The target is a bacterial DUF4286 family protein: MSDLPEHMLIVTARVDPSVESEWNHWYDAVHLPEILDCPGFLDARRYVTAFDGQREYVTVYRLASPTALDGEIFNARRGWYQFAAHVTATVRAFTALKMETGS

The starting antibody Fv, numbered sequentially along each chain, is: VH: EVQLVQSGAEVKKPGASVKVSCKASGYTNNSRLTHWVRQAPGQGLEWMGRILLLDGTTNYAQKFQGRVTMTRDTSISTAYMELSRLRSDDTAVYYCARGIMEYWGQGTLVTVSS VL: QSVLTQPPSVSEAPRQRVTISCSGSSSNFGGYFDHWYQQLPGKAPKLLIYYGNKRPAGVSDRFSGSKSGTSASLAISGLQSEDEADYYCAAIDYKLYTWVFGGGTKLTVL

In silico complex, binder last:
Amino acid sequence: MSDLPEHMLIVTARVDPSVESEWNHWYDAVHLPEILDCPGFLDARRYVTAFDGQREYVTVYRLASPTALDGEIFNARRGWYQFAAHVTATVRAFTALKMETGS
Amino acid sequence: EVQLVQSGAEVKKPGASVKVSCKASGYTNNSRLTHWVRQAPGQGLEWMGRILLLDGTTNYAQKFQGRVTMTRDTSISTAYMELSRLRSDDTAVYYCARGIMEYWGQGTLVTVSS
Amino acid sequence: QSVLTQPPSVSEAPRQRVTISCSGSSSNFGGYFDHWYQQLPGKAPKLLIYYGNKRPAGVSDRFSGSKSGTSASLAISGLQSEDEADYYCAAIDYKLYTWVFGGGTKLTVL
Repeated sequence: MSDLPEHMLIVTARVDPSVESEWNHWYDAVHLPEILDCPGFLDARRYVTAFDGQREYVTVYRLASPTALDGEIFNARRGWYQFAAHVTATVRAFTALKMETGS
Repeated sequence: EVQLVQSGAEVKKPGASVKVSCKASGYTNNSRLTHWVRQAPGQGLEWMGRILLLDGTTNYAQKFQGRVTMTRDTSISTAYMELSRLRSDDTAVYYCARGIMEYWGQGTLVTVSS
Repeated sequence: QSVLTQPPSVSEAPRQRVTISCSGSSSNFGGYFDHWYQQLPGKAPKLLIYYGNKRPAGVSDRFSGSKSGTSASLAISGLQSEDEADYYCAAIDYKLYTWVFGGGTKLTVL
């Protein structure tokens, strides 16, 4: 019915321009594949926009359920590693909102 | 529970190619990393590269660029490593491993001799 | 080429404690974390420690790891004869984005 995820993890990030190219290469080549290898992580896509002259990045992970975030493997692999001092990020899980029709 | 079962031992002549398979059980998900690591007799572990089974993207150690090809067949949960233009110093046990290499296959001995 | 250096061998008496060091040849390993693998004779490697100090389920708390900069250590307490094995550290070289294994350390329990 929908290509949109029932459960998702959204990661927003800004990165210092001085390491942005290296960070993107690392993220695509190393980190994203390692997170996708975690139980309950089904798919992902990265997005970028310019906002007030700054780039902002978003990664959307499709999750099997919110319990994917409780896994020992995911919690061991998450983080920004050598880039930690250069990245400002938020990480939040969402579940699809079910709306009722009013009377 | 994950089990990784590799193809059997091979004897090859210099200049030939070898293709080792690694079949996983207990997975139905195509998003898994598979690493290939070799170990020459009496030597340490040497990382060769990895493939993401979801989309087939690869990353190879520089030493093996141009000689190694990693592929997969998701319909049978199997990864492959092919090493071409074999030489005697390619004699080794070749392992597949998954994730951060917490699951390992039993190893495949490849002997290259004239 | 980046190298992880380990002592080729260590030995210690039963019930004692031993440490195995792992040193990176360059800052390329800074910011990454080390894993440790045990390889019993004739067997495939087994993960003991991941991300510097974490143990998978089923690994005894006699095994512990630590990391400082480009150096890491594996400690094994209460040594037993079944701990005789080769031990490898591993890390990602973040400039080349490749995995690197240390040369391995043979542990003998005397």

All structures and binding effects described here are predicted by computation, not measured.

Round 1 tries VH G99S + VL T98G, and the calculation strongly favors the pair. In CDR-H3, VH G99 only grazes target D37 and R77, whereas serine adds a hydroxyl and hydrogen bonds to both. VL position 98 has no stable target contact before or after. Elsewhere, VH R50 gains a salt bridge to target E34 and a hydrogen bond to the target V30 backbone, while some VL packing on target A76 and Q82 is lost. Serine is the likelier contributor, though it is not tested alone. Both substitutions enter the working design.

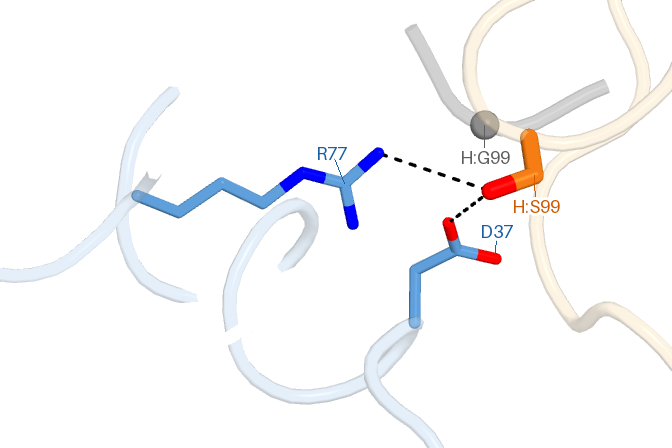
VH G99S beside target D37 and R77, with the old side chain gray, the new one orange and target residues blue. These views use one predicted model apiece and draw its polar contacts as dashes; the discussion ignores those that don't recur across predictions.

In round 2, VH L33N + VL Y32K is predicted to bind more weakly. VH L33, in CDR-H1, rests against target P33, E34 and D37. Asparagine hydrogen bonds to the P33 backbone but packs only against D37. In CDR-L1, VL Y32 lies against target V30, E34 and Y81 and hydrogen bonds to H31, while lysine hardly reaches Y81. The VH R50 salt bridge also goes. Lost packing at either site could be responsible, and neither substitution is kept.

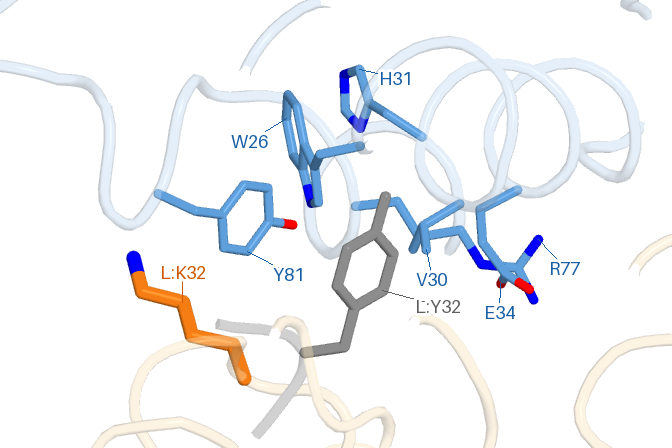
VL Y32K with target V30, H31, E34 and Y81.

Round 3 brings VH L33Y + VH L52S, which the calculation strongly disfavors. The leucines together cover target P33, E34, L36 and D37, with VH L52 contributing from CDR-H2. The variant cannot be placed reliably on the target, so its contacts are unknown. Tyrosine may crowd this helix, or serine may leave its nonpolar surface uncovered.

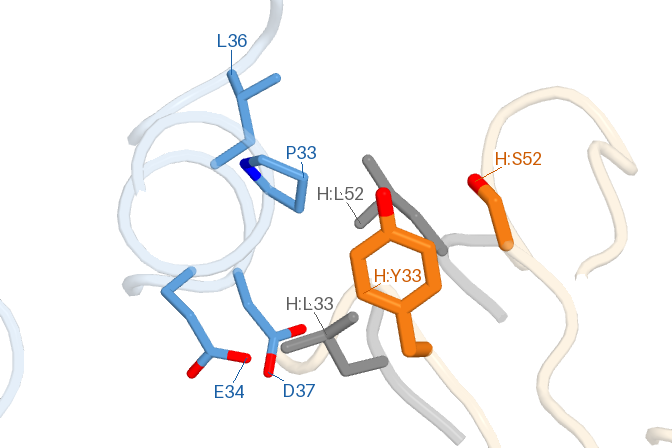
VH L33Y + VH L52S near target P33, E34, L36 and D37.

Round 4 tests VH L33Y alone, and predicted binding is much weaker. Again no dependable bound arrangement emerges. Tyrosine is therefore enough to do the damage, perhaps because its ring cannot fit where leucine sits while the main chain hydrogen bonds to target D37. The effect of VH L52S remains unresolved.

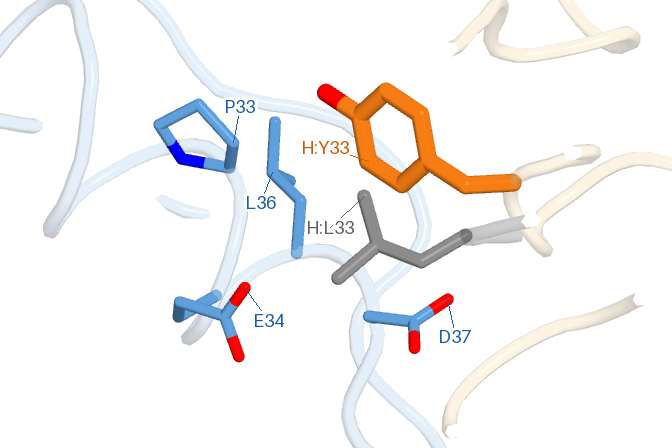
VH L33Y alongside target P33, E34, L36 and D37.

VL Y50Q + VL I92V, in round 5, is disfavored by the calculation. The framework residue VL Y50 packs against target E72 and hydrogen bonds to it, but glutamine makes no lasting contact. In CDR-L3, valine still touches target V30 as isoleucine does. Losing the E72 contact is a plausible cause, although VH R50 also lets go of target V30 and E34. The working design is unchanged.

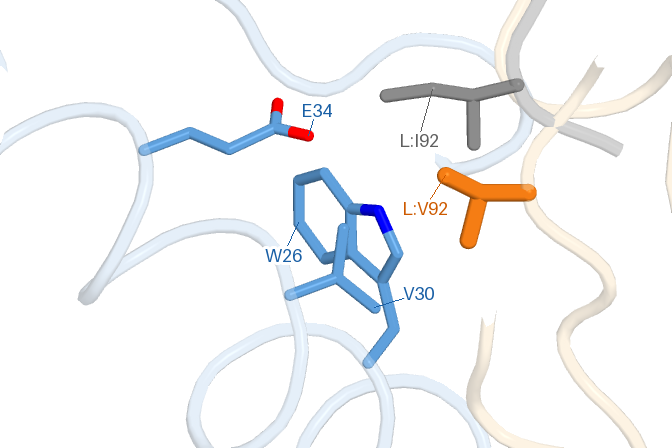
VL I92V with target W26, V30 and E34.

With VH S99A + VH I100V, round 6 yields a design predicted to bind far more weakly. Alanine lacks the hydroxyl with which VH S99 can bond to target D37 and R77, while the neighboring VH I100 only brushes R77 to begin with. This points toward the serine, but the substitutions come together and the variant has no trustworthy placement to inspect.

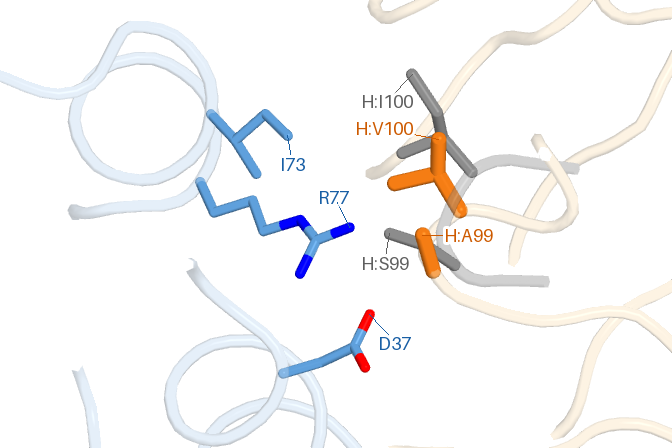
VH S99A + VH I100V near target D37, I73 and R77.

Round 7 makes VH L33A, and the calculation strongly disfavors it. The model finds no convincing way to dock this variant. Alanine could in principle keep the backbone hydrogen bond to target D37, but it removes most of the side chain lying over P33 and E34. Taken with tyrosine, this suggests a site sensitive to both too little and too much bulk.

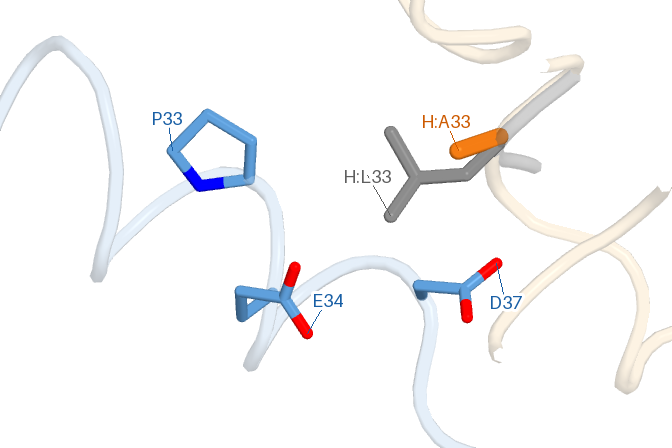
VH L33A, laid onto the earlier design's pose, with target P33, E34 and D37.

In round 8, VH R50K + VH L52I is predicted to bind much more weakly. VH R50, in CDR-H2, engages both the target E34 carboxylate and the V30 backbone. Lysine keeps the charge but lacks the broad guanidinium group suited to spanning them. Isoleucine moves the branch point of VH L52, which could spoil its fit on target P33 and L36. Without a reliable model of the complex, either explanation is tentative.

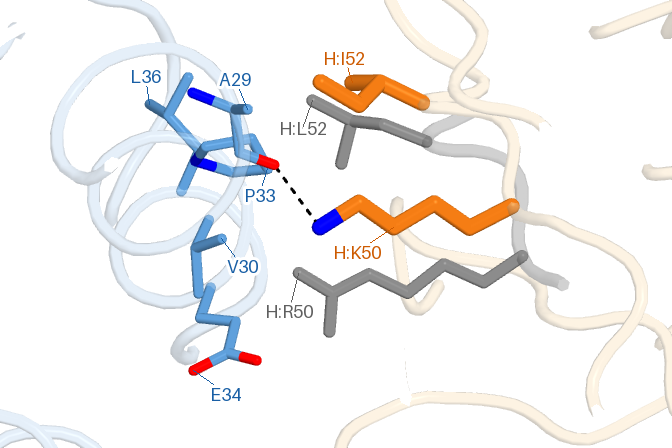
VH R50K + VH L52I beside target V30, P33, E34 and L36.

Round 9 pairs VH R50Y + VL Y50F and is disfavored by the calculation. The new VH tyrosine packs against target P33 and hydrogen bonds to the A29 backbone, but cannot replace the salt bridge to E34. The VL phenylalanine, lacking a hydroxyl, scarcely meets target E72. VL W99 gains a hydrogen bond to target E34, while VH S99 loses its bond to target R77. The rings apparently do not make up for the lost polar contacts, and both original residues stay.

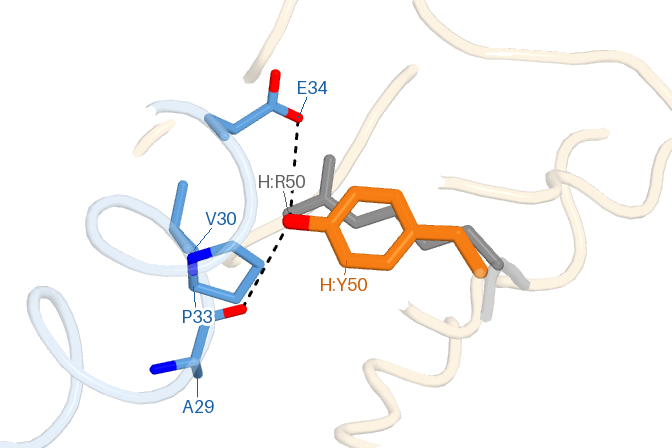
VH R50Y with target A29, V30, P33 and E34.

VH S31N, the substitution in round 10, is predicted to bind more tightly. Serine at this CDR-H1 position hydrogen bonds to target D37. Asparagine instead reaches the backbone of target F41 and L42, probably helped by its longer amide side chain. VL Y32 trades contacts with target V30 and H31 for a hydrogen bond to W26, VL Y51 gains packing on target I73, and VH S99 loses its bond to target R77. VH N31 joins the working design.

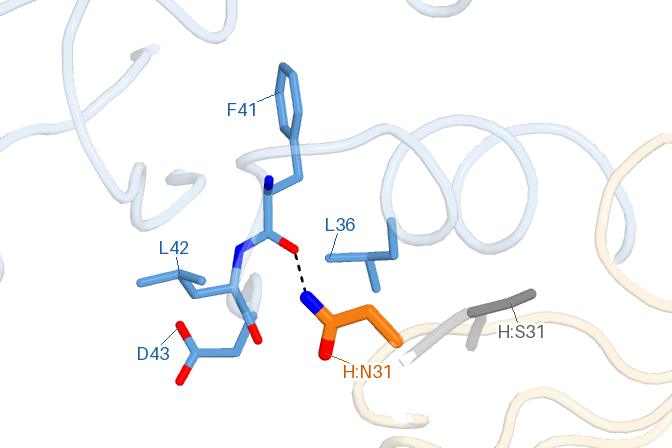
VH S31N, with the old binder laid onto the new pose, near target F41 and L42.

Round 11 tries VH L54K, which leaves predicted binding about the same. This CDR-H2 leucine lies against target L36 and D43. Lysine instead packs against target L42 and hydrogen bonds to the L36 and F41 backbone, while VH N31 loses its own bond to F41. The gains and losses may cancel, and leucine is retained.

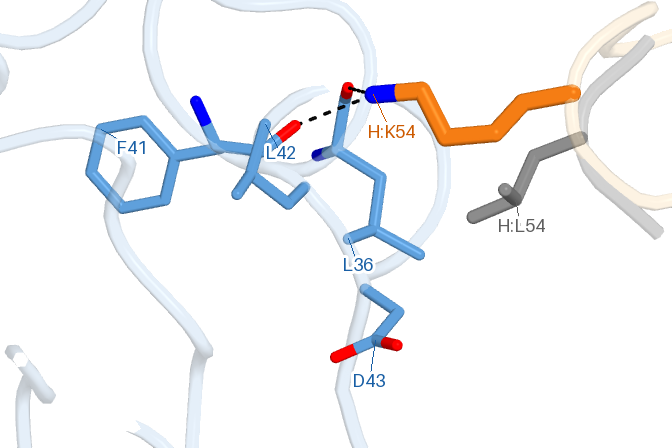
VH L54K among target L36, F41, L42 and D43.

For VL I92F, in round 12, the prediction is much weaker binding. Isoleucine contacts target E34 in the working design, whereas phenylalanine lies against A29 and V30. VH R50 loses its bond to the target V30 backbone, VL Y51 leaves target I73, and VL K54 loses a salt bridge to target E72. Such scattered losses suggest that the larger ring shifts how the whole Fv sits.

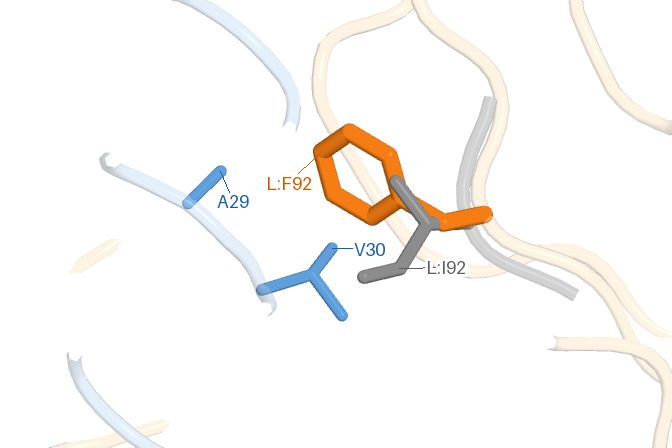
VL I92F, with the old binder laid onto the new pose, beside target A29 and V30.

Round 13 combines VH L33F + VH T57L, a pair strongly disfavored by the calculation. Phenylalanine keeps the contacts with target P33, E34 and D37, and the new CDR-H2 leucine packs against P33, which threonine only skims. These local contacts do not explain the result. Despite extra packing nearby, however, VH N31 loses its bond to target F41, and VH R50 loses its bond to target V30 and its packing on E34. The added bulk may displace these neighbors.

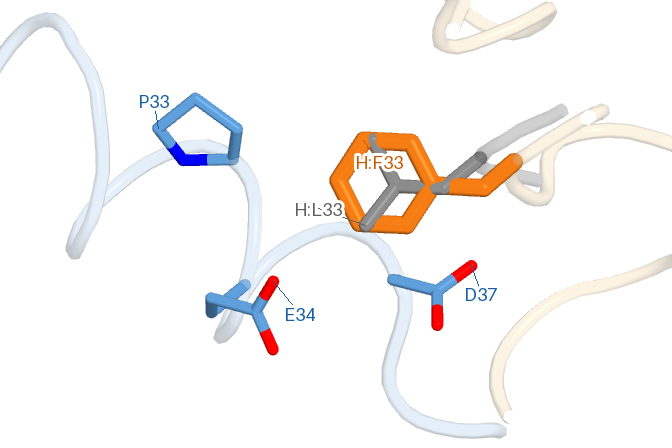
VH L33F against target P33, E34 and D37.

Round 14 introduces VH T57R + VL G31T, and the design is predicted to bind more tightly. Arginine settles against target P33, and threonine in CDR-L1 against target Y81, where the old residues make only glancing contact. Fuller packing may explain the gain, since the arginine shows no salt bridge, but neither substitution can be credited separately. Both pass into the working design.

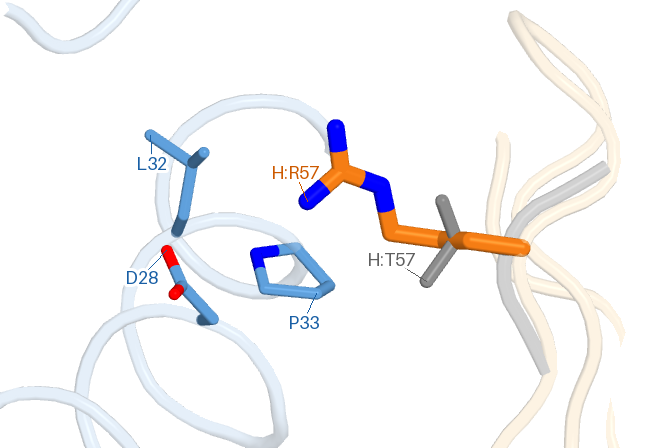
VH T57R near target D28, L32 and P33.

In round 15, VL Y51G + VL Y94E is strongly disfavored by the calculation. VL Y51, in CDR-L2, covers target A76 and hydrogen bonds to R77, and glycine does neither. Glutamate in CDR-L3 still contacts target Q82, as VL Y94 does. New contacts from VL Y32 to target Q82 and VL F33 to target A76 evidently fail to compensate. Removing VL Y51 seems the likelier cause, though the added charge may also matter. Neither substitution is kept.

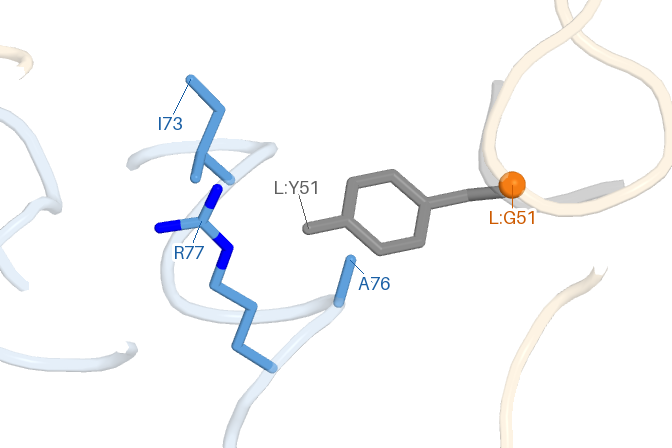
VL Y51G with target I73, A76 and R77.

The best design is the one from round 14, carrying VH S31N + VH T57R + VH G99S + VL G31T + VL T98G. It is predicted to bind far more tightly than the start, with a confidently modelled interface.

Its sequence is: VH: EVQLVQSGAEVKKPGASVKVSCKASGYTNNNRLTHWVRQAPGQGLEWMGRILLLDGRTNYAQKFQGRVTMTRDTSISTAYMELSRLRSDDTAVYYCARSIMEYWGQGTLVTVSS VL: QSVLTQPPSVSEAPRQRVTISCSGSSSNFGTYFDHWYQQLPGKAPKLLIYYGNKRPAGVSDRFSGSKSGTSASLAISGLQSEDEADYYCAAIDYKLYGWVFGGGTKLTVL

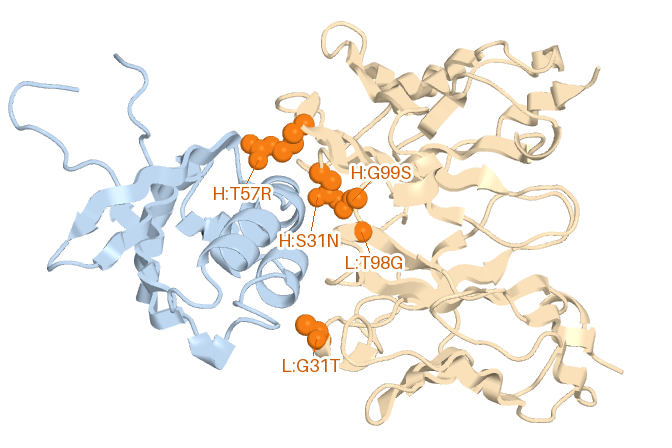
The whole final complex, with the target pale blue, the binder pale orange and side chains that differ from the start as orange spheres.

The predictions favor a binder that fits closely over the target's helical surface from V30 to D37 and pairs with its acidic side chains. That means leucine at VH 33, arginine at VH 50 for target E34, and a small hydroxyl at VH 99 between target D37 and R77. Asparagine at VH 31 is favored on its own, although its bonds to the target backbone do not persist in the final model. VH L52, VH R57 and VL I92 add packing, while VH 54 accepts leucine or lysine.

On the VL side, the favored design keeps tyrosines that both pack and hydrogen bond: VL Y32 at target W26 and Y81, VL Y50 at target E72, and VL Y51 at target A76 and R77. VL K54 supplies a positive charge for target E72, and VL T31 helps cover target Y81.

The clearest things to avoid are tyrosine or alanine at VH 33 and phenylalanine at VL 92. Paired substitutions also argue, less directly, against phenylalanine or asparagine at VH 33, and against replacing VH R50, VH L52, VH S99 or those VL tyrosines, even with similar residues.